# Nanobody variants against an OmpA-like domain

The target is an OmpA-like domain-containing protein from Sphaerotilaceae.

Target sequence: MVIAGPEAPLPPAQRTAIGPEDTTEPLVSEVVVSFPFGSAMLTAASRASIDAAASGDGIRRIDIRGRTDNVGPPAANDLLARQRAAAVAQYLRARHPHLAGAEVKVDGRGVCCYATENDTPEGRARNRRVEIAFERVPTDL

Starting nanobody, numbered sequentially along the chain: QLQLVESGGGLVQAGGSMRLSCAASRNINYYDVGWHRQAPGKQRELVAKIEFRSLDYADSVKGRFTISRDNTKNTVYLQMNSLKVEDTAVYYCAAKRRFGTDAYWGQGTQVTVSS

Structure prediction before any mutation:
């Protein structure tokens, strides 16, 4: 027997924000490293940025996303995006062995997901990148 | 639990503009966020999303729609310009934890574009 009509959404039960927000969310930090046109080679500056971000305890998950600008065929850009992400992953594995237990996701998609417009050389340079996110478990005892 | 509430929908003439808002019940600074839509008889489709610093738009809305977020207000926006009759749909706000499979959806807001 069907008694109730369509389910109603729960109303917002929260008052306007009062008091401090208590969160147990994992901590996430992000770093972006740049690449020259058509290249998946990590620069010294990029390696230094990765090293700084990868230092410290508690990293349990790493998400690595490779990107390109809009220049070139889509299939070639997808491959280049993946090669850039893979280069970062390989570097992390070799240089930061304390991260061996972390779950690493590697992805790359070109011709999408731009950080800025592609109509200037500076914009295209900013789009040639890898975005790296590190998830840390809070060390609260 | 995260709650998302959309607002700003309604009736608008073709060529017009409309801004949708999505209020989150808690801090979503490290969530991937976006807007999806579902027209009658069609599957839900991505309209726009923000992941990290990446912005992604459906081809049908590029140049007309802009997604943005205000982290101090826990709010995501969709500015819709140059609206077309084919933009008529229920628009849903979505948020997904960066590391996880949990996705949160609002209840949707109707956008109707008349000719």

All structures and binding effects described here are computed predictions, not the results of experiments.

## 1. R53E

Binder R53, in CDR2, rests against target V32. What happens when its charge is reversed?

Result: The mutant ranks higher and becomes the incumbent, the design on which further replacements are made. E53 forms salt bridges with target R126 and R129, which probably outweigh its closeness to the acidic target E131. The pose shifts, bringing binder R98 against target A133 and binder W105 against target L10.

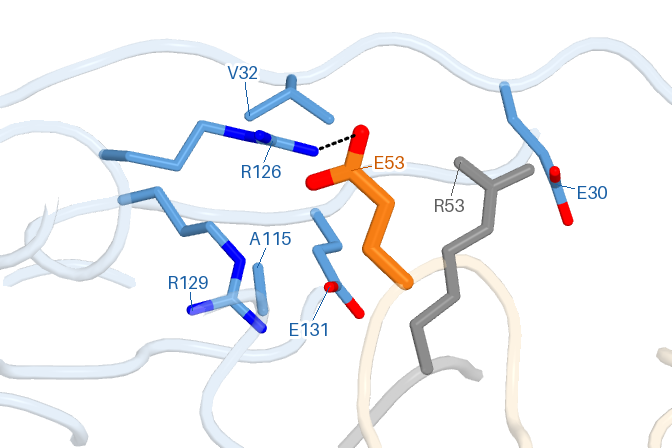
R53E beside target V32, R126, R129 and E131, with the old side chain gray, the new one orange and target residues blue. In every panel, a dashed line is a polar contact in that particular model; a bond that most other predictions lack is treated as absent in the text.

## 2. D32W and S54R

Binder D32 only grazes target R65, while binder S54 hydrogen-bonds to target R67, R129, E131 and the backbone of C113. How do larger side chains fare here?

Result: The pair is predicted to diminish binding sharply, and the incumbent stays. No reliable pose emerges. Arginine may be too long and too positive for a site lined by target arginines, but the tryptophan could also be responsible.

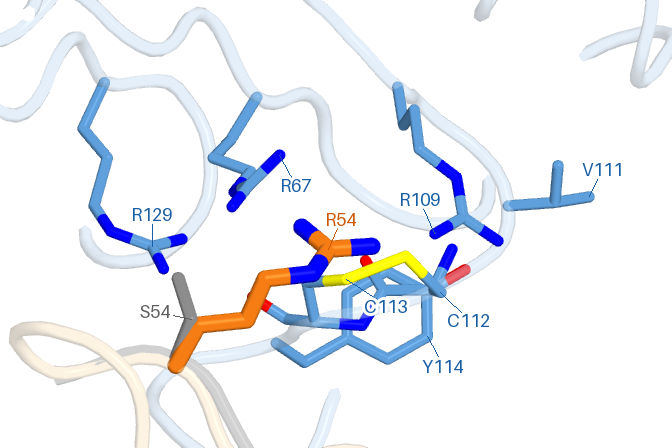
S54R laid onto the earlier pose, among target R67, R109, C113, Y114 and R129.

## 3. E51R and F52R

Binder E51 makes a salt bridge with target R65, and binder F52 lies against the target strand residues E30, V31, V32 and E131. What if both become arginine?

Result: This mutant ranks far lower and cannot be placed on the target with confidence. Binder R51 would plausibly repel target R65, and position 52 loses its nonpolar ring, though the two effects cannot be separated.

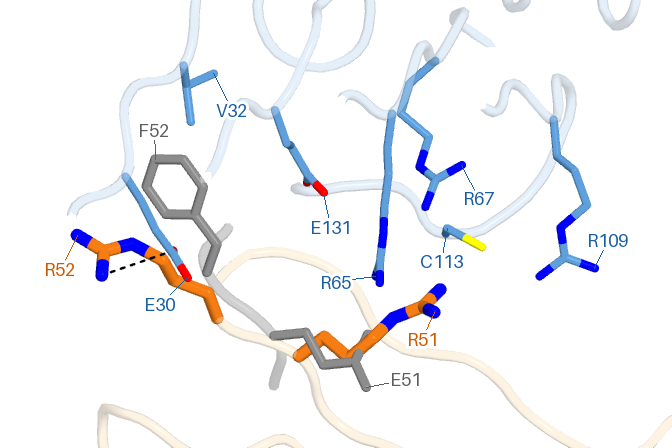
E51R and F52R with target E30, V32, R65, R67 and E131.

## 4. N27I and A103P

Neither N27 in the binder's CDR1 nor A103 in its CDR3 keeps a consistent contact with the target. What do isoleucine and proline do there?

Result: Together they are expected to help, and both join the incumbent. Neither new residue holds a lasting contact, and binder W105 leaves target L10 as the pose shifts, so the contacts do not explain the gain. An effect on loop shape or stiffness is possible.

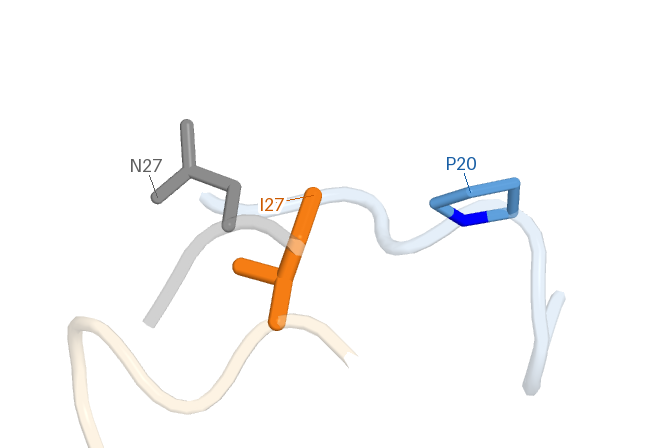
N27I shown with target P20.

## 5. Y30E and E53D

Binder Y30 touches target R15, A17, V28 and E30 and hydrogen-bonds to the R15 backbone. Binder E53 now meets target V32 and pairs with target R126. What follows from glutamate at 30 and aspartate at 53?

Result: The replacements are expected to reduce affinity and are dropped. In a shifted pose, D53 bridges to target R126 and R129, but binder L55 loses a backbone hydrogen bond with target C113. The new binder E30 gives up the tyrosine's contacts and sits near the target's own E30, making repulsion a likely contributor.

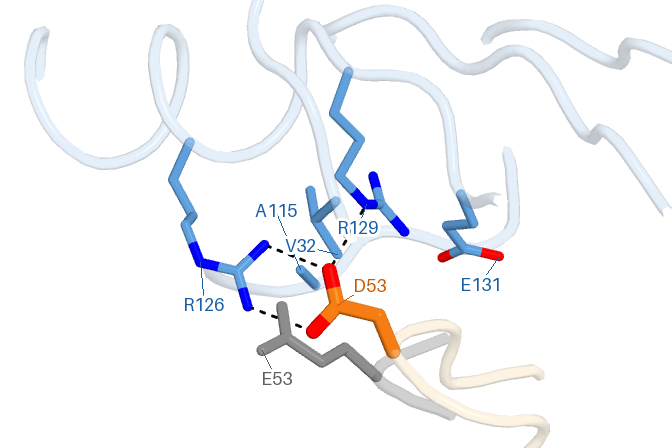
E53D with target V32, R126, R129 and E131, the old binder laid onto the new pose.

## 6. S54T

Binder S54 hydrogen-bonds to target R67, R129, E131 and the C113 backbone. What is the effect of threonine, which keeps the hydroxyl and adds a methyl group?

Result: A large loss of affinity is predicted, so serine stays. T54 still bonds to target R129 and E131, but not to R67 or the C113 backbone. Binder L55 also loses its backbone bond to target C113, while binder Y30 gains contact with target P20. The site appears too tight for a branched side chain.

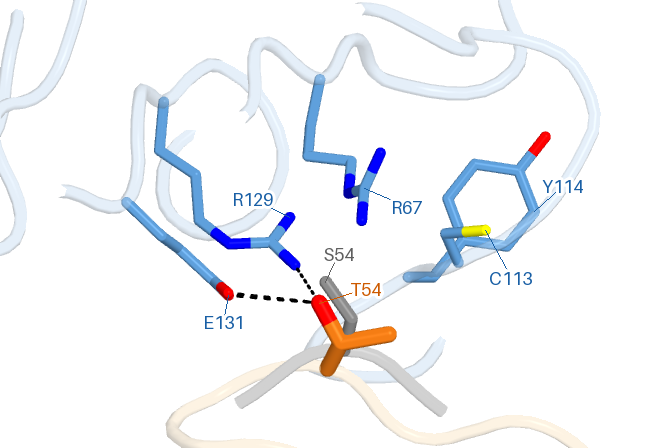
S54T among target R67, C113, Y114, R129 and E131.

## 7. R98F and F99M

In CDR3, binder R98 forms a salt bridge with target E30, touches A133 and lies near R65. Binder F99 covers target V28, R61, I62, D63, A133, F134 and E135, and its backbone hydrogen-bonds to R61. How do phenylalanine at 98 and methionine at 99 compare?

Result: They rank far below the incumbent, with no dependable pose. Losing a salt bridge and a broadly engaged ring probably weakens CDR3's hold on the target strands, although each replacement's share is unknown.

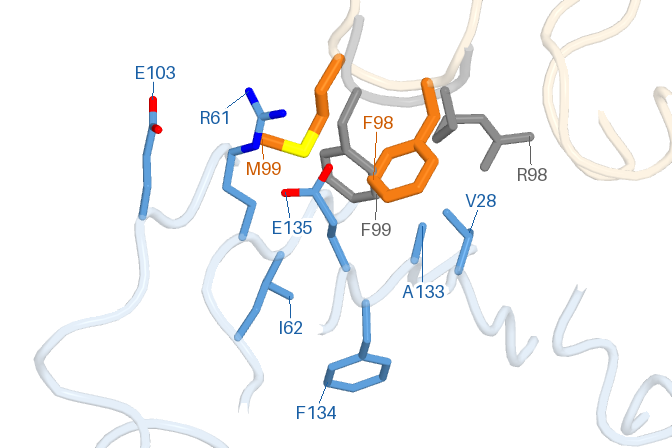
R98F and F99M laid onto the earlier pose, with target V28, R61, I62, A133, F134 and E135.

## 8. Y31N and F99Y

Binder Y31 hydrogen-bonds to target E25, and binder F99 sits on the target strands around I62 and A133. What if the first becomes asparagine and the second gains a hydroxyl?

Result: This combination is expected to hurt badly and is set aside. The binder's placement becomes uncertain. Asparagine may not reach target E25, or the tyrosine hydroxyl may lack room or a partner where phenylalanine fits.

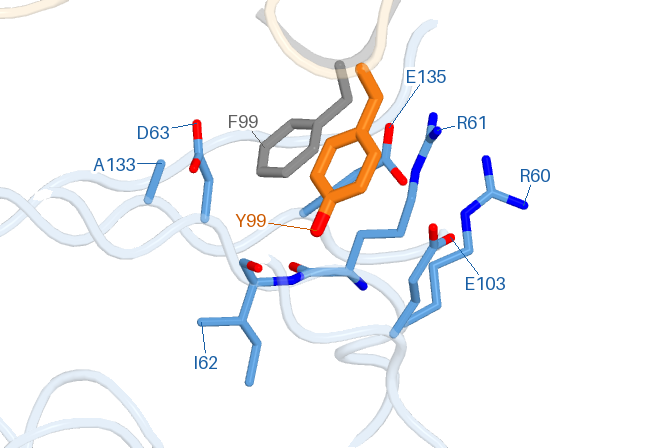
F99Y laid onto the earlier pose, with target R61, I62, D63, A133 and E135.

## 9. Y30S and F52M

Binder Y30 contacts target R15, A17, V28 and E30, while binder F52 contacts target E30, V31, V32 and E131. What comes of exchanging these rings for serine and methionine?

Result: The exchange is predicted to boost binding, and this mutant is the new incumbent. S30 touches target V28, and M52 lies along target E30, E131 and I132. As the pose moves, binder E53 gains a salt bridge to target R129 and a backbone hydrogen bond to E131, though binder L55 loses its bond to target C113. Slimmer side chains may let CDR2 settle more favorably, but neither replacement can be credited alone.

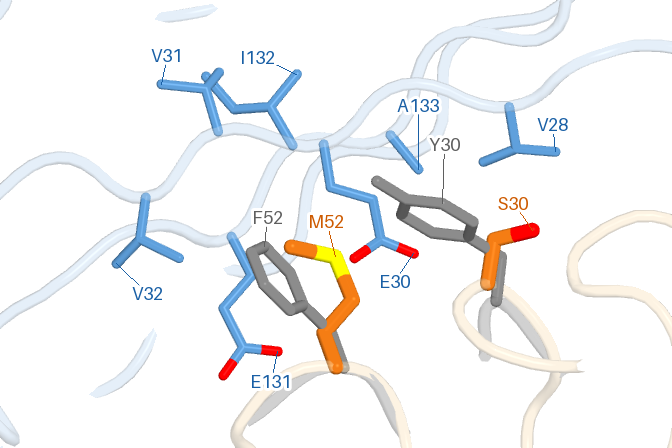
Y30S and F52M with target V28, E30, V32, E131 and I132.

## 10. S30H

Binder S30 rests against target V28. What difference does histidine make?

Result: The ranking is essentially unchanged, and the incumbent keeps serine. In an adjusted pose, H30 touches target V28 and E30, hydrogen-bonding to E30 and the V28 backbone. These bonds may merely repay the cost of taking polar groups out of water.

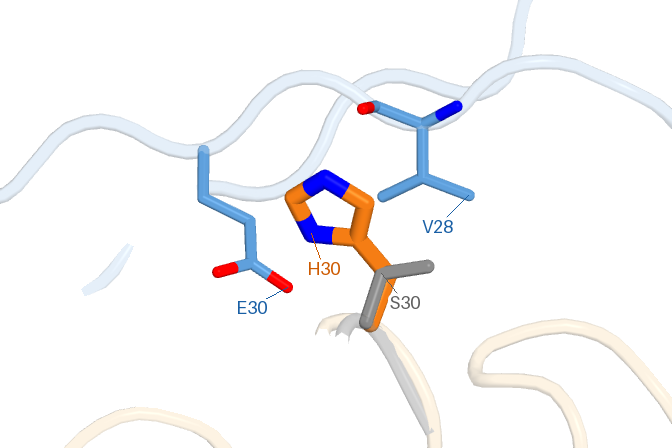
S30H with target V28 and E30, the old binder laid onto the new pose.

## 11. N29K and E53R

Binder N29 has no stable target contact. Binder E53 touches target V32, pairs with R129 and bonds through its backbone to E131. How does positive charge fare at both positions?

Result: The mutant ranks lower and is not kept. K29 only brushes target V28 and E30, while R53 bridges to target E30 in place of R129. The pose shifts, and binder F99 loses target V28, A133 and its hydrogen bond to R61. The new charge pairing may draw the binder away from its better seating.

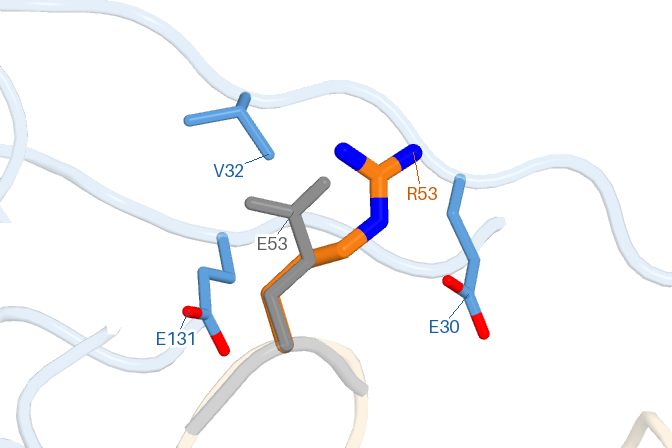
E53R with target E30, V32 and E131, the old binder laid onto the new pose.

## 12. S30N and M52L

Binder S30 meets target V28, and binder M52 meets target E30, E131 and I132. What happens with asparagine and leucine?

Result: Binding is predicted to diminish, so the incumbent stands. N30 adds a hydrogen bond to the target V28 backbone and a contact with target E30. L52 keeps target E30 and E131 but touches V32 instead of I132. Branched leucine may follow these strands less well than methionine, though asparagine could share the blame.

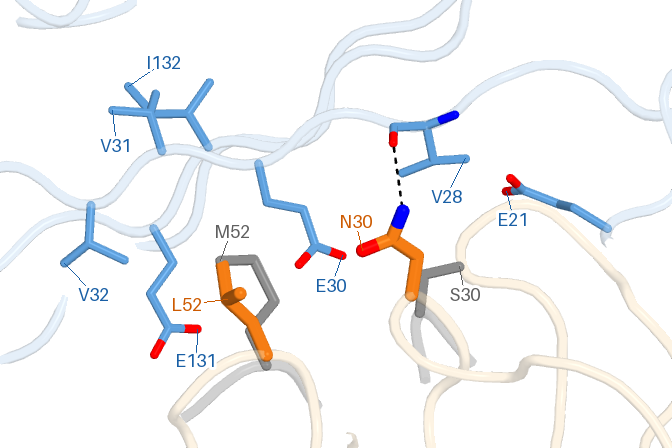
S30N and M52L with target V28, E30, V32, E131 and I132.

## 13. E53K

Binder E53 lies against target V32 and close to E131, making a salt bridge with R129. What does lysine do in its place?

Result: It is expected to hurt, and glutamate is retained. K53 keeps the backbone bond to target E131 but loses V32 and R129. In the altered pose, binder E51 gains a salt bridge with target R67, while binder S30 and F99 both leave target V28. This single replacement supports the inference that the nearby target arginines favor an acid at 53.

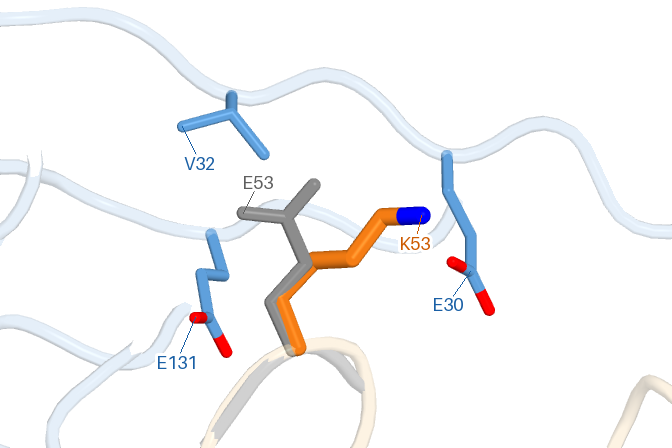
E53K with target E30, V32 and E131, the old binder laid onto the new pose.

## 14. I27H and M52K

Binder I27 skims target I18 and G19, and binder M52 lies along target E30, E131 and I132. What if they become histidine and lysine?

Result: The pair is expected to reduce affinity greatly and is discarded. H27 makes no consistent contact. K52 gains a salt bridge with target E30 but loses I132, and the shifted pose costs binder E53 its contact with target V32 and its backbone bond to E131. The salt bridge may not repay the lost nonpolar packing, and removing I27 may matter too.

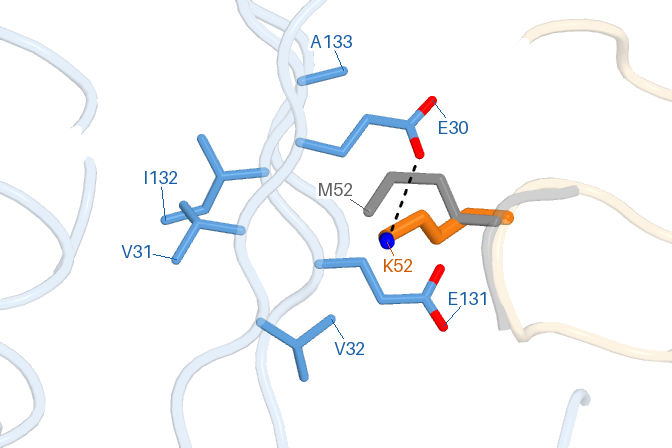
M52K with target E30, V32, E131 and I132.

## 15. M52G

Binder M52 spans target E30, E131 and I132. What happens with glycine, which has no side chain?

Result: This mutant ranks lower, so methionine remains. The pose shifts, and G52 makes only faint contact with target E30 and E131. Lost packing is the likely cause, perhaps along with a floppier CDR2.

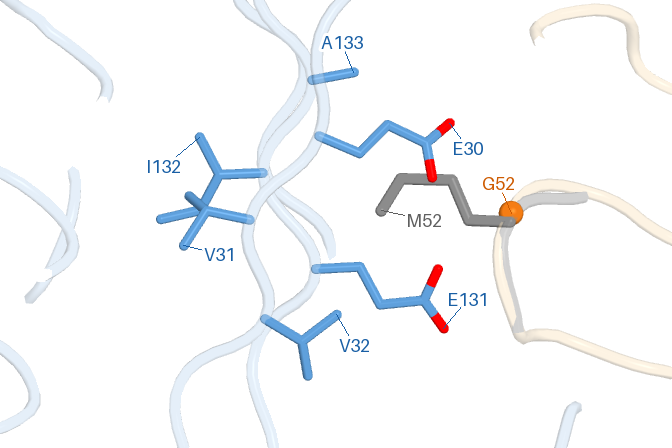
M52G with target E30, V32, E131 and I132.

## 16. S54A and F99L

Binder S54 hydrogen-bonds to target R67, C113, R129 and E131, while binder F99 covers target V28, R61 to D63 and A133 to E135. How do alanine and leucine fare?

Result: A steep fall in binding is predicted, leaving the incumbent in place. A54 touches target C113 but loses the hydrogen bonds, and L99 gives up target V28, I62, F134 and the bond to R61. Binder S30, M52 and E53 also lose contacts. Both replacements plausibly contribute, and a new salt bridge from binder D56 to target R109 does not appear to compensate.

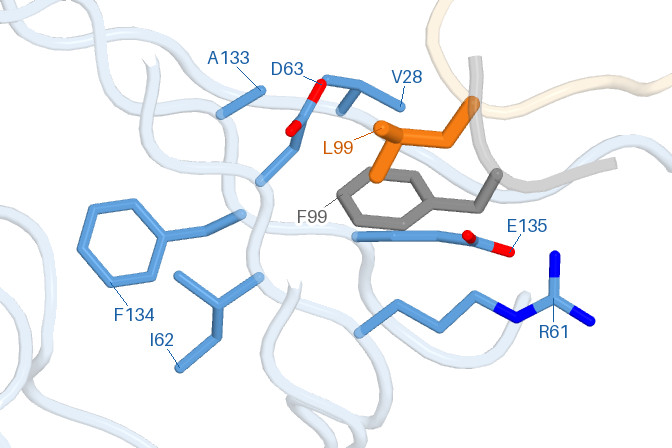
F99L with target V28, R61, I62, D63, A133, F134 and E135.

## What does this target want from a binder?

The best design overall is mutant 9, which carries N27I, Y30S, F52M, R53E and A103P and ranks far higher than the start.

Its sequence: QLQLVESGGGLVQAGGSMRLSCAASRIINSYDVGWHRQAPGKQRELVAKIEMESLDYADSVKGRFTISRDNTKNTVYLQMNSLKVEDTAVYYCAAKRRFGTDPYWGQGTQVTVSS

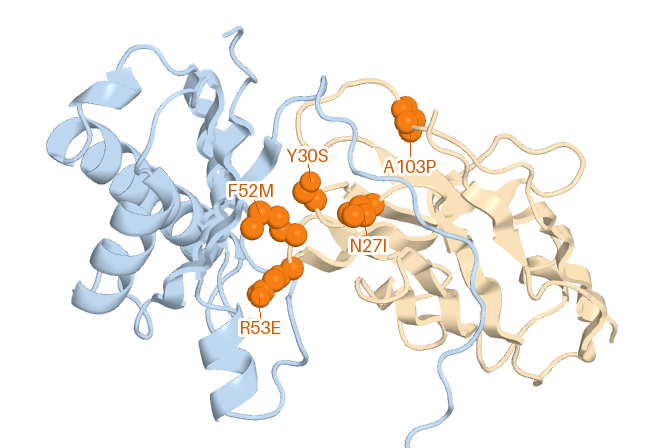
The whole final complex, with the target pale blue, the binder pale orange and side chains that differ from the start as orange spheres.

The predictions favor an interface carried by CDR2 and CDR3. In the binder's CDR2, they favor serine at 54, whose small hydroxyl side chain fits among target R67, C113, R129 and E131. Position 53 does best with glutamate facing the target arginines, and position 52 appears to suit flexible, nonpolar methionine reaching target I132. Binder E51 pairs with target R65, and the binder L55 backbone bonds to that of target Y114.

In CDR3, the favored design keeps F99 across the target strands, R98 paired with target E30 and R97 with target E25. Every mutant lacking F99 ranks far lower, although each carries a second replacement. In CDR1, binder Y31 bonds to target E25, and position 30 accepts serine or histidine about equally.

The predictions argue against even an added methyl at binder 54, a positive charge at 53 and glycine at 52. Paired replacements also caution, less directly, against positive charge at 51 or 52 and an acid at 30. An extra salt bridge or hydrogen bond does not by itself earn a higher rank, particularly when existing CDR2 and CDR3 contacts are lost along the way.